Designing a nanobody against a ubiquitin-like domain-containing protein

A site that mixes oily side chains with charged ones poses a chemical problem: a binder must cover nonpolar surface while finding partners for any polar groups it takes away from water. Here the site belongs to a ubiquitin-like domain-containing protein from Eubacteriales, and the binder is a 124-residue nanobody. All structures and binding effects are predicted by computation, with nothing measured in the laboratory.

Target sequence, possibly one domain of the protein: MILVDVRIPAVDATYDFMLDENTPVEQIKMEIIEMVAKQTQSGKPENTEEFMLFSTKEKRQLQGNRTLYEAGIKDGHSLMLV

Starting nanobody: QVQLQESGGGLVQAGDSLRLSCAASGRTSSIKNMGWFRQAPGKEREFVAGIAKLFGATHYADFVKGRFTISRDNVKNTVYLQMNSLKPEDTAVYYCAASNAYSPREFRRGVDYWGQGTQVTVSS

Computed backbone of the complex, before any changes:
């Protein structure tokens, strides 16, 4: 488990997540979207593939078929969902 | 690349309601924010309201004061502006706008696509 923050410009907010770094990025993205949609009382987006999870430190999009560990994401890293 | 088509403008009396629609077509997958600007005669175009594709986050200009509500139908790629308690000061051409920008603040500073505009006239 690692602690990361996820900035979401669309809602002008940042959320902290305890994530399993051995989980694929695409599943991580869906979990983040689901949690925030629940908190904002909004529906889940129909096409989550249009949205991207970025590493702000690495300044690159994370590939969905890799784990956070394989992508080099460590405790205290910042991510951005756009 | 992206075409925006407004509808729903017209002539109404003060206190009336009017609903504007804007349908987006073309290469819409890159659009992250949509919204409305307006331009009264002799004035610069000003922001009215915006809505993000992700989570439907909304933002309004201060002069709206809860009178207008923006909403989005992601299936139809259409945004709506419900305008209630209209005043003569709301008379303007209303433009649909869309942006690839990720945040509402960046959207307000720079629009990537404009519609043709629809006239709203509010008589006293």
């Amino acid at each position: 488990m690692i602690l990361v923050d996820v900035r979401i410009p669309a809602v002008d907010a940042t959320y902290d997540f305890m994530l399993d770094e051995n989980t694929p990025v695409e599943q991580i993205k869906m979990e983040i979207i689901e949690m925030v949609a629940k908190q904002t009382q909004s529906g889940k987006p129909e096409n989550t593939e249009e949205f991207m999870l970025f590493s702000t430190k690495e300044k690159r999009q994370l590939q969905g078929n890799r784990t956070l560990y394989e992508a080099g994401i460590k405790d205290g890293h910042s991510l951005m969902l756009v | 690349q992206v075409q925006l088509q407004e509808s729903g403008g017209g002539l109404v009396q003060a206190g009336d309601s009017l609903r504007l629609s804007c349908a987006a077509s073309g290469r819409t997958s890159s659009i992250k924010n949509m919204g409305w600007f307006r331009q009264a005669p002799g004035k610069e175009r000003e922001f009215v309201a915006g809505i993000a594709k992700l989570f439907g986050a909304t933002h309004y200009a201060d002069f709206v004061k809860g009178r207008f509500t923006i909403s989005r139908d992601n299936v139809k790629n259409t945004v709506y502006l419900q305008m209630n308690s209209l005043k003569p000061e709301d008379t303007a051409v209303y433009y649909c706008a869309a942006s690839n920008a990720y945040s509402p603040r960046e959207f307000r500073r720079g629009v990537d696509y404009w519609g043709q505009g629809t006239q709203v006239t509010v008589s006293s």

Numbering is sequential along each chain and follows no antibody scheme. All three binding loops initially meet the target: CDR1 at its Glu50, CDR2 at Glu50 and a nonpolar patch including Val11, Phe51 and Leu81, and CDR3 around Pro9. Each trial edits the working design, meaning the best nanobody so far, so edited residues always belong to the binder.

Trial 1. Problem: Tyr102 in CDR3 rests against target Pro9 and Val82. What happens with arginine in place of Tyr102? Solution: The edit is predicted to impair binding. No reliable bound structure emerges, but a charged, flexible side chain plausibly suits these nonpolar partners less well than a ring.

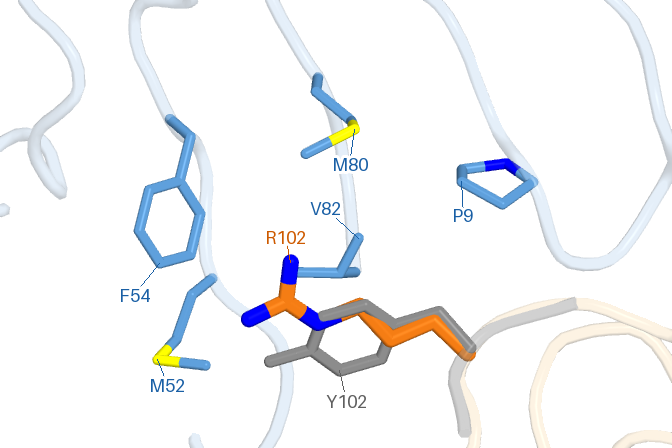
Arginine (orange) in place of Tyr102 (gray), with target residues including Pro9, Met52 and Val82 in blue. Each close-up shows one of several predicted models, with close polar atoms joined by dashes; the discussion ignores those that don't recur across predictions.

Trial 2. Problem: Ala52 in CDR2 only grazes target Ala10. What is the effect of serine in place of Ala52? Solution: Serine is predicted to destabilize the complex. The nanobody's placement is uncertain, so contacts cannot explain the loss.

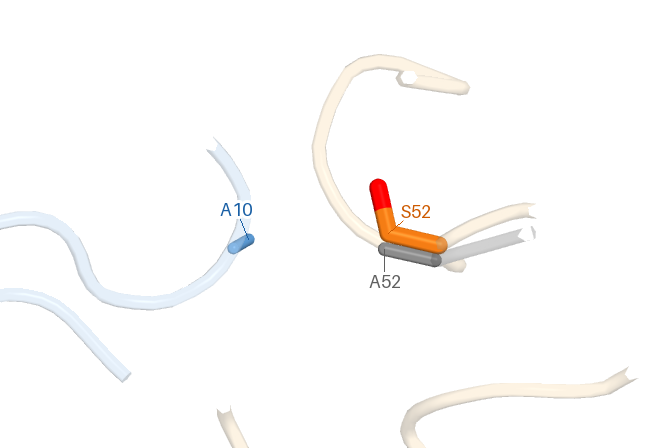
Serine in place of Ala52, with target Ala10.

Trial 3. Problem: Leu54 in CDR2 touches target Ala10, Phe51 and Leu81, while Ser103 in CDR3 touches target Pro9. How do tyrosine in place of Leu54 and arginine in place of Ser103 fare? Solution: Together they are predicted to impair binding, and the bound arrangement is unresolved. Either larger side chain could crowd the interface.

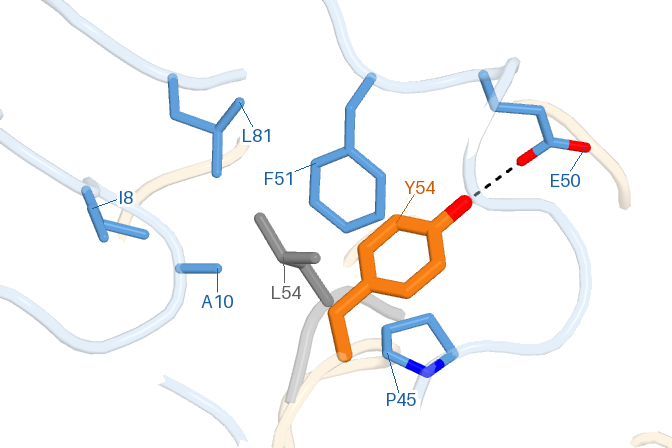
Tyrosine in place of Leu54, with target Ala10, Phe51 and Leu81.

Trial 4. Problem: Phe55 in CDR2 nestles among target Ile8, Val11, Ile33, Val36, Ala37 and Leu81, and binder Ser103 meets target Pro9. What follows from leucine in place of Phe55 and lysine in place of Ser103? Solution: The pair is predicted to destabilize the complex. Leucine may underfill the patch, or lysine may sit poorly beside proline, but no dependable structure supports either idea.

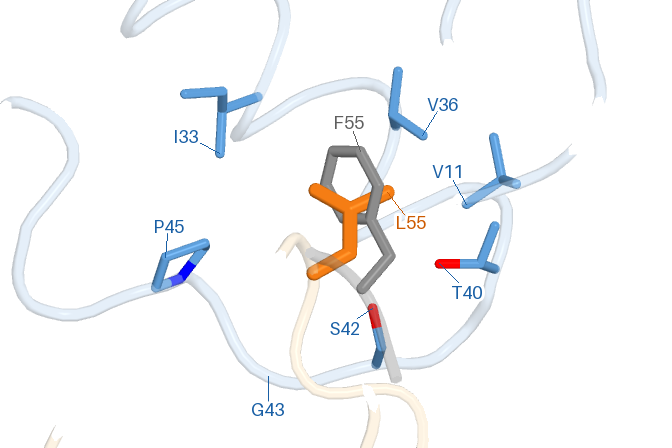
Leucine in place of Phe55, with target Val11, Ile33 and Val36.

Trial 5. Problem: Lys32 in CDR1 donates a hydrogen bond to the backbone of target Glu50. What does arginine in place of Lys32 do? Solution: It is predicted to improve binding and enters the working design. Arg32 keeps the hydrogen bond and also lies against target Phe51, although binder Leu54 loses touch with target Ala10. Arginine's flat guanidinium group probably helps it combine hydrogen bonding with packing.

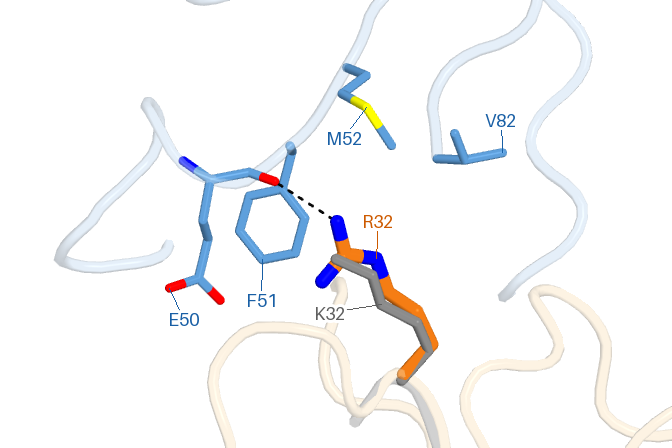
Arginine in place of Lys32, with target Glu50 and Phe51.

Trial 6. Problem: Leu54 now contacts target Phe51 and Leu81. What comes of alanine in place of Leu54? Solution: This edit is predicted to destabilize the complex. Ala54 reaches Phe51 but not Leu81. Binder Phe55 gains contact with Phe51, but binder Arg32 and Lys53 lose theirs, and Arg32 also loses its hydrogen bond. Leucine's bulk seems to support the neighboring contacts as well as its own.

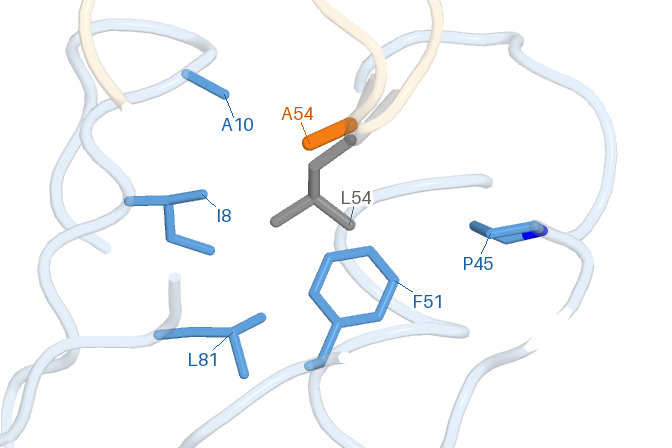
Alanine in place of Leu54, with target Phe51 and Leu81.

Trial 7. Problem: In the working design, Tyr102 covers target Pro9, Met52 and Val82. How does isoleucine in place of Tyr102 compare? Solution: Isoleucine is predicted to impair binding. It retains Pro9 and Val82 but misses Met52, suggesting that nonpolar character alone cannot replace the ring's breadth and reach.

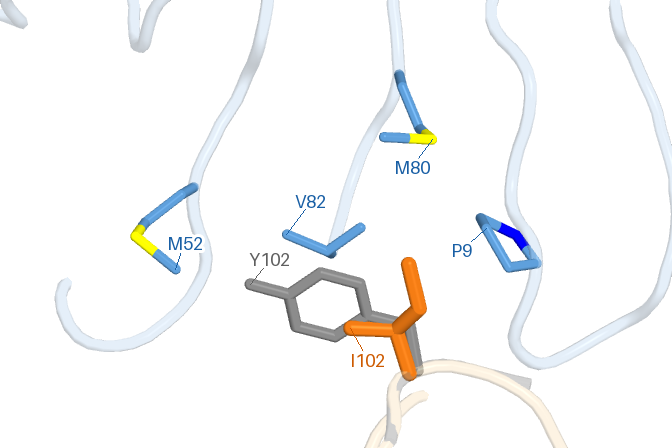
Isoleucine in place of Tyr102, with target Pro9, Met52 and Val82.

Trial 8. Problem: Leu54 sits against target Phe51 and Leu81, and binder Ser103 against target Pro9. What results from alanine in place of Leu54 with threonine in place of Ser103? Solution: The combination is predicted to impair binding severely, and its contacts are uncertain. Because alanine alone costs less, threonine appears to add a penalty, at least in this setting.

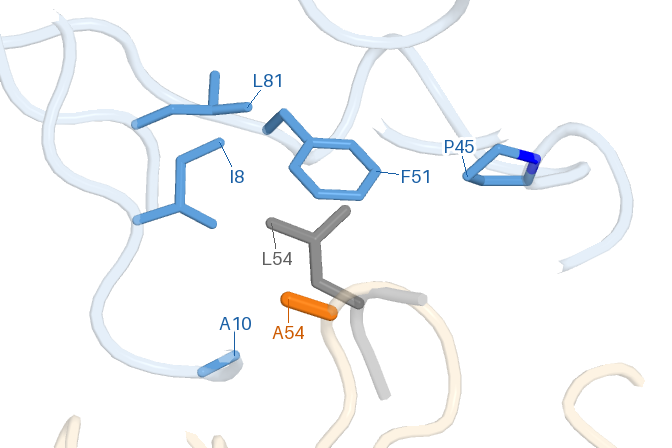
Alanine in place of Leu54, with target Ile8, Phe51 and Leu81.

Trial 9. Problem: Arg105 in CDR3 forms a salt bridge with target Asp12. What happens with lysine in place of Arg105? Solution: Predicted binding is essentially unchanged, and the working design keeps arginine. Lys105 finds no lasting partner on the target, so the bridge probably contributes little, as is common where water competes for the charges.

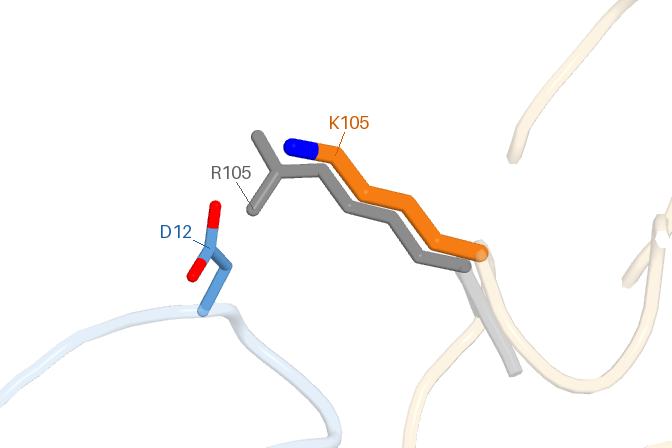
Lysine in place of Arg105, with target Asp12.

Trial 10. Problem: Leu54 spans target Phe51 and Leu81. What is the effect of proline in place of Leu54? Solution: Proline is predicted to destabilize the complex greatly. The nanobody cannot be placed with confidence. Proline restricts the backbone and lacks an amide hydrogen, so it may distort CDR2 besides giving up leucine's reach.

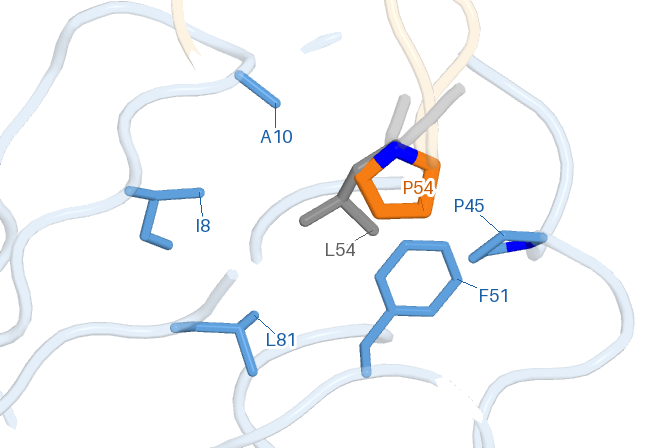
Proline in place of Leu54, with target Phe51 and Leu81.

Trial 11. Problem: Lys53 in CDR2 makes a salt bridge to target Glu50 and touches Phe51, while binder Ser103 touches target Pro9. How do phenylalanine in place of Lys53 and threonine in place of Ser103 fare? Solution: They are predicted to impair binding. Both new residues preserve the packing, and binder Arg32 gains target Val82, but the salt bridge disappears. That loss is a plausible cause, though threonine may share responsibility.

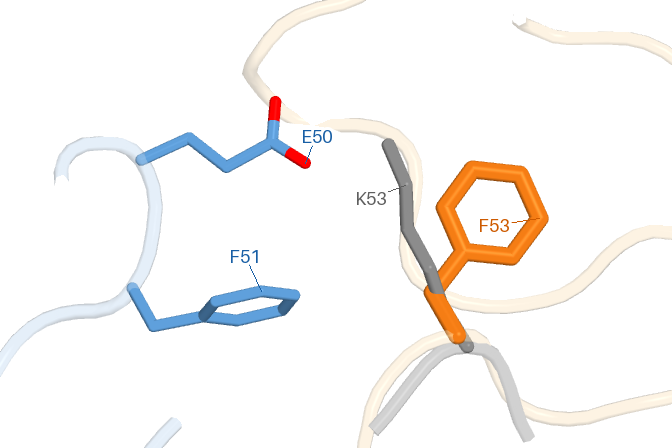
Phenylalanine in place of Lys53, with target Glu50 and Phe51.

Trial 12. Problem: Tyr102 lies over target Pro9, Met52 and Val82, and Pro104, also in CDR3, meets target Ala10. What follows from arginine in place of Tyr102 and isoleucine in place of Pro104? Solution: These edits are predicted to impair binding sharply, leaving no trustworthy bound structure. Losing proline's rigidity may compound the loss of the aromatic ring, although the edit at 104 is not tested alone.

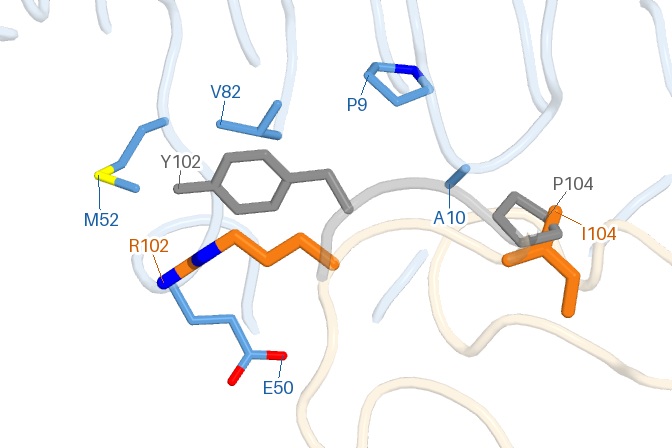
Arginine in place of Tyr102 and isoleucine in place of Pro104, with target Pro9, Ala10 and Val82.

Trial 13. Problem: Phe55 contacts target Ile8, Val11, Ile33, Val36, Ala37 and Leu81. What does asparagine in place of Phe55 do? Solution: It is predicted to destabilize the complex strongly. Its contacts cannot be assigned reliably, but a small polar amide would probably cover little of this oily patch and shed water without finding good hydrogen bonds.

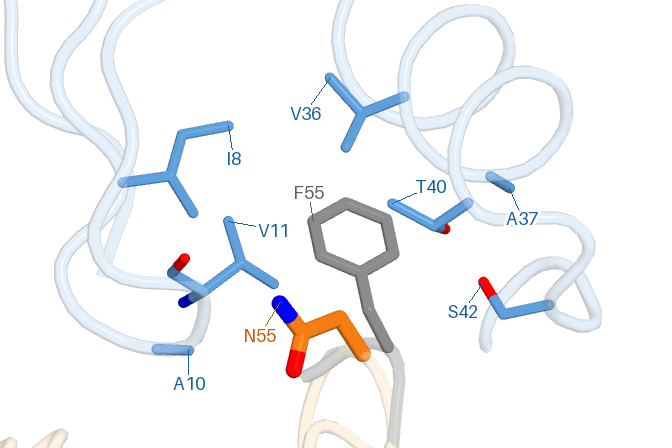
Asparagine in place of Phe55, overlaid on the earlier design's pose, with target Ile8, Val11, Val36 and Ala37.

Trial 14. Problem: Arg32 engages the backbone of target Glu50 and leans on Phe51. What comes of asparagine in place of Arg32? Solution: The edit is predicted to impair binding greatly. Asn32 makes no persistent target contact, and binder Tyr102 loses target Pro9, although binder Leu54 regains target Ala10. Asparagine can donate hydrogen bonds, but it lacks the charge of lysine and arginine and is probably too short here.

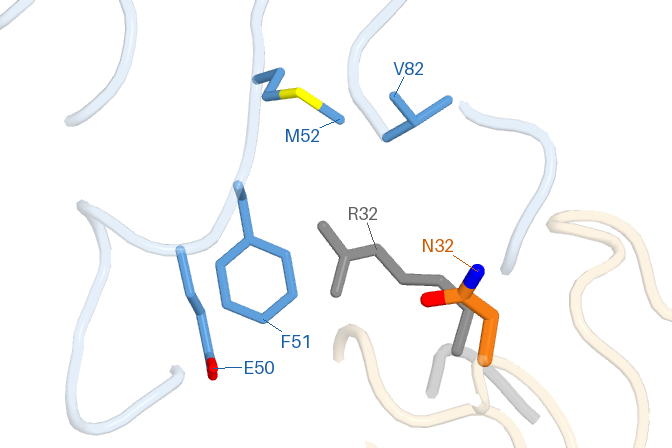
Asparagine in place of Arg32, with target Glu50 and Phe51.

Trial 15. Problem: Arg32 meets target Glu50 and Phe51, and binder Tyr102 meets target Pro9, Met52 and Val82. What results from glutamine in place of Arg32 with serine in place of Tyr102? Solution: The pair is predicted to destabilize the complex severely, and no clear binding geometry emerges. Shortening both side chains may strip contacts from two loops at once, though their separate costs are unknown.

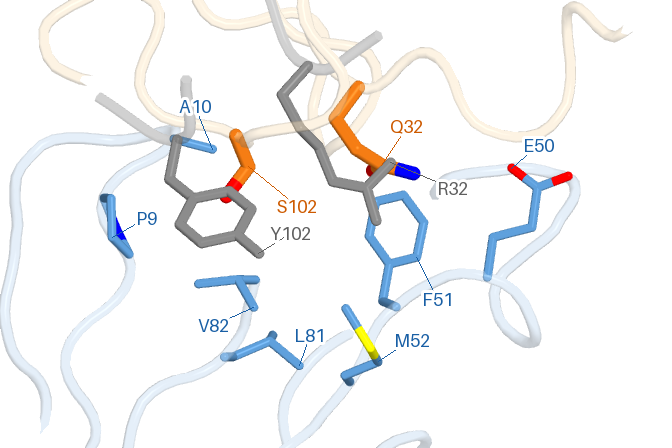
Glutamine in place of Arg32 and serine in place of Tyr102, with target Pro9, Glu50, Phe51 and Val82.

Trial 16. Problem: Lys53 pairs with target Glu50 and touches Phe51, while binder Phe55 occupies the nonpolar patch. What happens with phenylalanine in place of Lys53 and leucine in place of Phe55? Solution: Together they are predicted to impair binding. Phe53 keeps the Phe51 contact without the salt bridge, and Leu55 reaches only target Val11, Val36 and Ala37. Binder Arg32 gains target Val82, and binder Leu54 gains target Ala10 and Ile33, but this apparently fails to offset the lost charge pair, the reduced packing, or both.

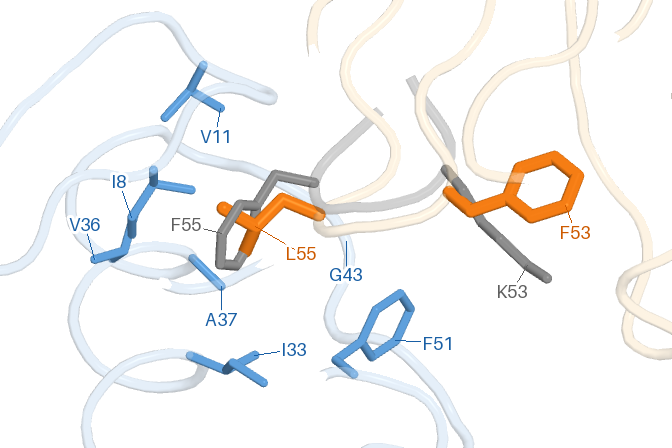
Phenylalanine in place of Lys53 and leucine in place of Phe55, with target Val11, Val36, Ala37 and Phe51.

Trial 17. Problem: In CDR2, Ala52 just brushes target Ala10, and Gly56 has no regular target partner. How do threonine in place of Ala52 and arginine in place of Gly56 fare? Solution: They are predicted to stabilize the complex greatly, and both join the working design. Thr52 settles against Ala10, while Arg56 forms a hydrogen bond to the backbone of target Ser42 and a salt bridge with target Glu46. Threonine's methyl group, which serine lacks, may improve the fit, and arginine appears to extend the interface onto polar surface. Neither edit can be credited separately.

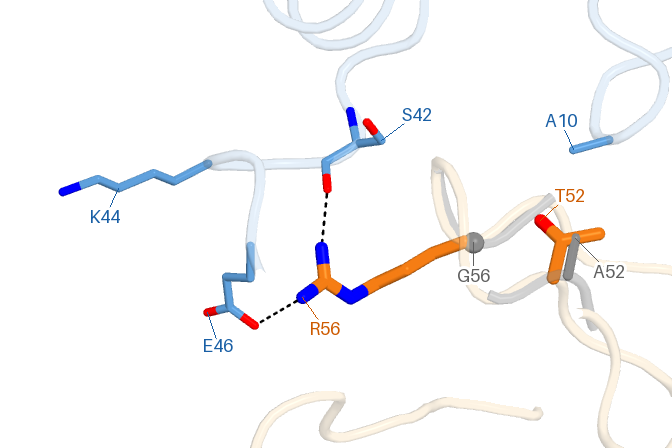
Threonine in place of Ala52 and arginine in place of Gly56, with target Ala10, Ser42 and Glu46.

Trial 18. Problem: Leu54 still touches target Phe51 and Leu81, whereas Ser99 in CDR3 has no consistent target contact. What follows from alanine in place of Leu54 and glycine in place of Ser99? Solution: The combination is predicted to destabilize the complex. Ala54 keeps only Phe51, and Gly99 gains no partner. Binder Arg32 loses its hydrogen bond, and both it and Lys53 leave Phe51. These losses seem to outweigh new contacts from binder Phe55 to target Phe51 and binder Tyr102 to target Met52, plus a hydrogen bond from binder Asn74 to target Glu46. Glycine's share is unclear.

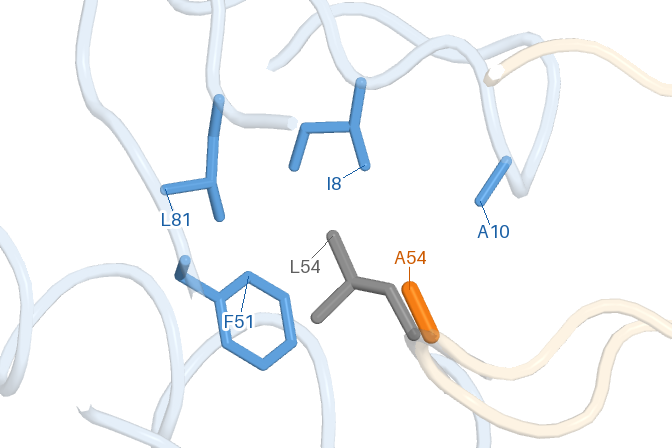
Alanine in place of Leu54, with target Ala10, Phe51 and Leu81.

Trial 19. Problem: With Thr52 and Arg56 present, binder Leu54 rests on target Phe51 and Leu81. What does alanine in place of Leu54 do alone? Solution: It is predicted to impair binding, so leucine stays. The Leu81 contact vanishes, and target Phe51 again gains binder Phe55 while losing Arg32 and Lys53. The recurring pattern suggests that leucine helps organize this part of the interface even in the altered loop.

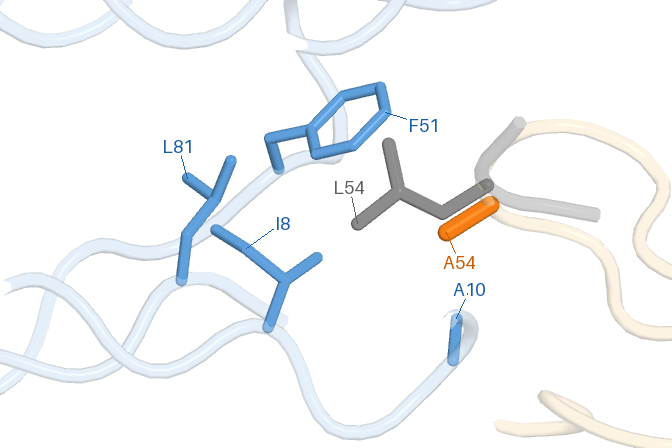
Alanine in place of Leu54, with target Ile8, Ala10, Phe51 and Leu81.

The best design overall comes from trial 17 and carries arginine in place of Lys32, threonine in place of Ala52 and arginine in place of Gly56. It is predicted to bind far better than the starting nanobody, with moderate confidence in the modelled interface.

Final nanobody: QVQLQESGGGLVQAGDSLRLSCAASGRTSSIRNMGWFRQAPGKEREFVAGITKLFRATHYADFVKGRFTISRDNVKNTVYLQMNSLKPEDTAVYYCAASNAYSPREFRRGVDYWGQGTQVTVSS

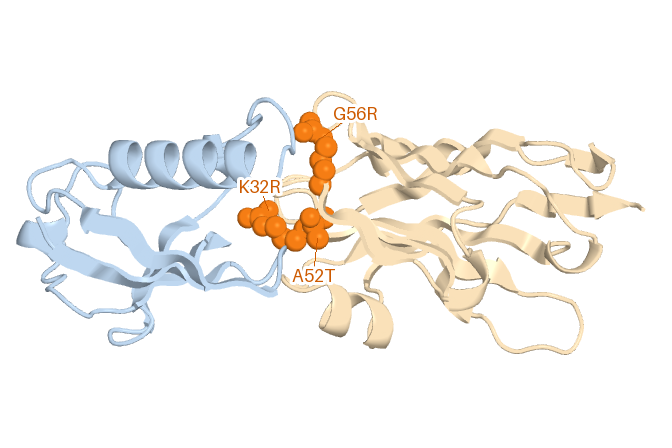
The whole final complex, with the target pale blue, the binder pale orange and side chains that differ from the start as orange spheres.

Against this target, the predictions favor a nonpolar center bordered by long, positively charged side chains. At the center, they favor an aromatic ring at binder position 55 for the patch around target Val11, Ile33 and Val36, and leucine at 54 to span target Phe51 and Leu81. In CDR3, tyrosine at 102 is preferred over isoleucine or arginine for covering target Pro9 and Val82.

At the border, they favor arginine at 32, which reaches both the backbone of target Glu50 and Phe51. Lysine at 53 for target Glu50, arginine at 56 for target Ser42 and Glu46, and threonine at 52 for target Ala10 are also favored, though only on the evidence of paired edits. The same caution applies to keeping binder Ser103 and Pro104, while the salt bridge from position 105 appears dispensable.

The predictions argue against alanine or proline at 54, a small polar residue at 55, a short neutral side chain at 32 and serine alone at 52. They favor keeping the central packing intact while reaching outward to the target's backbone and acidic side chains.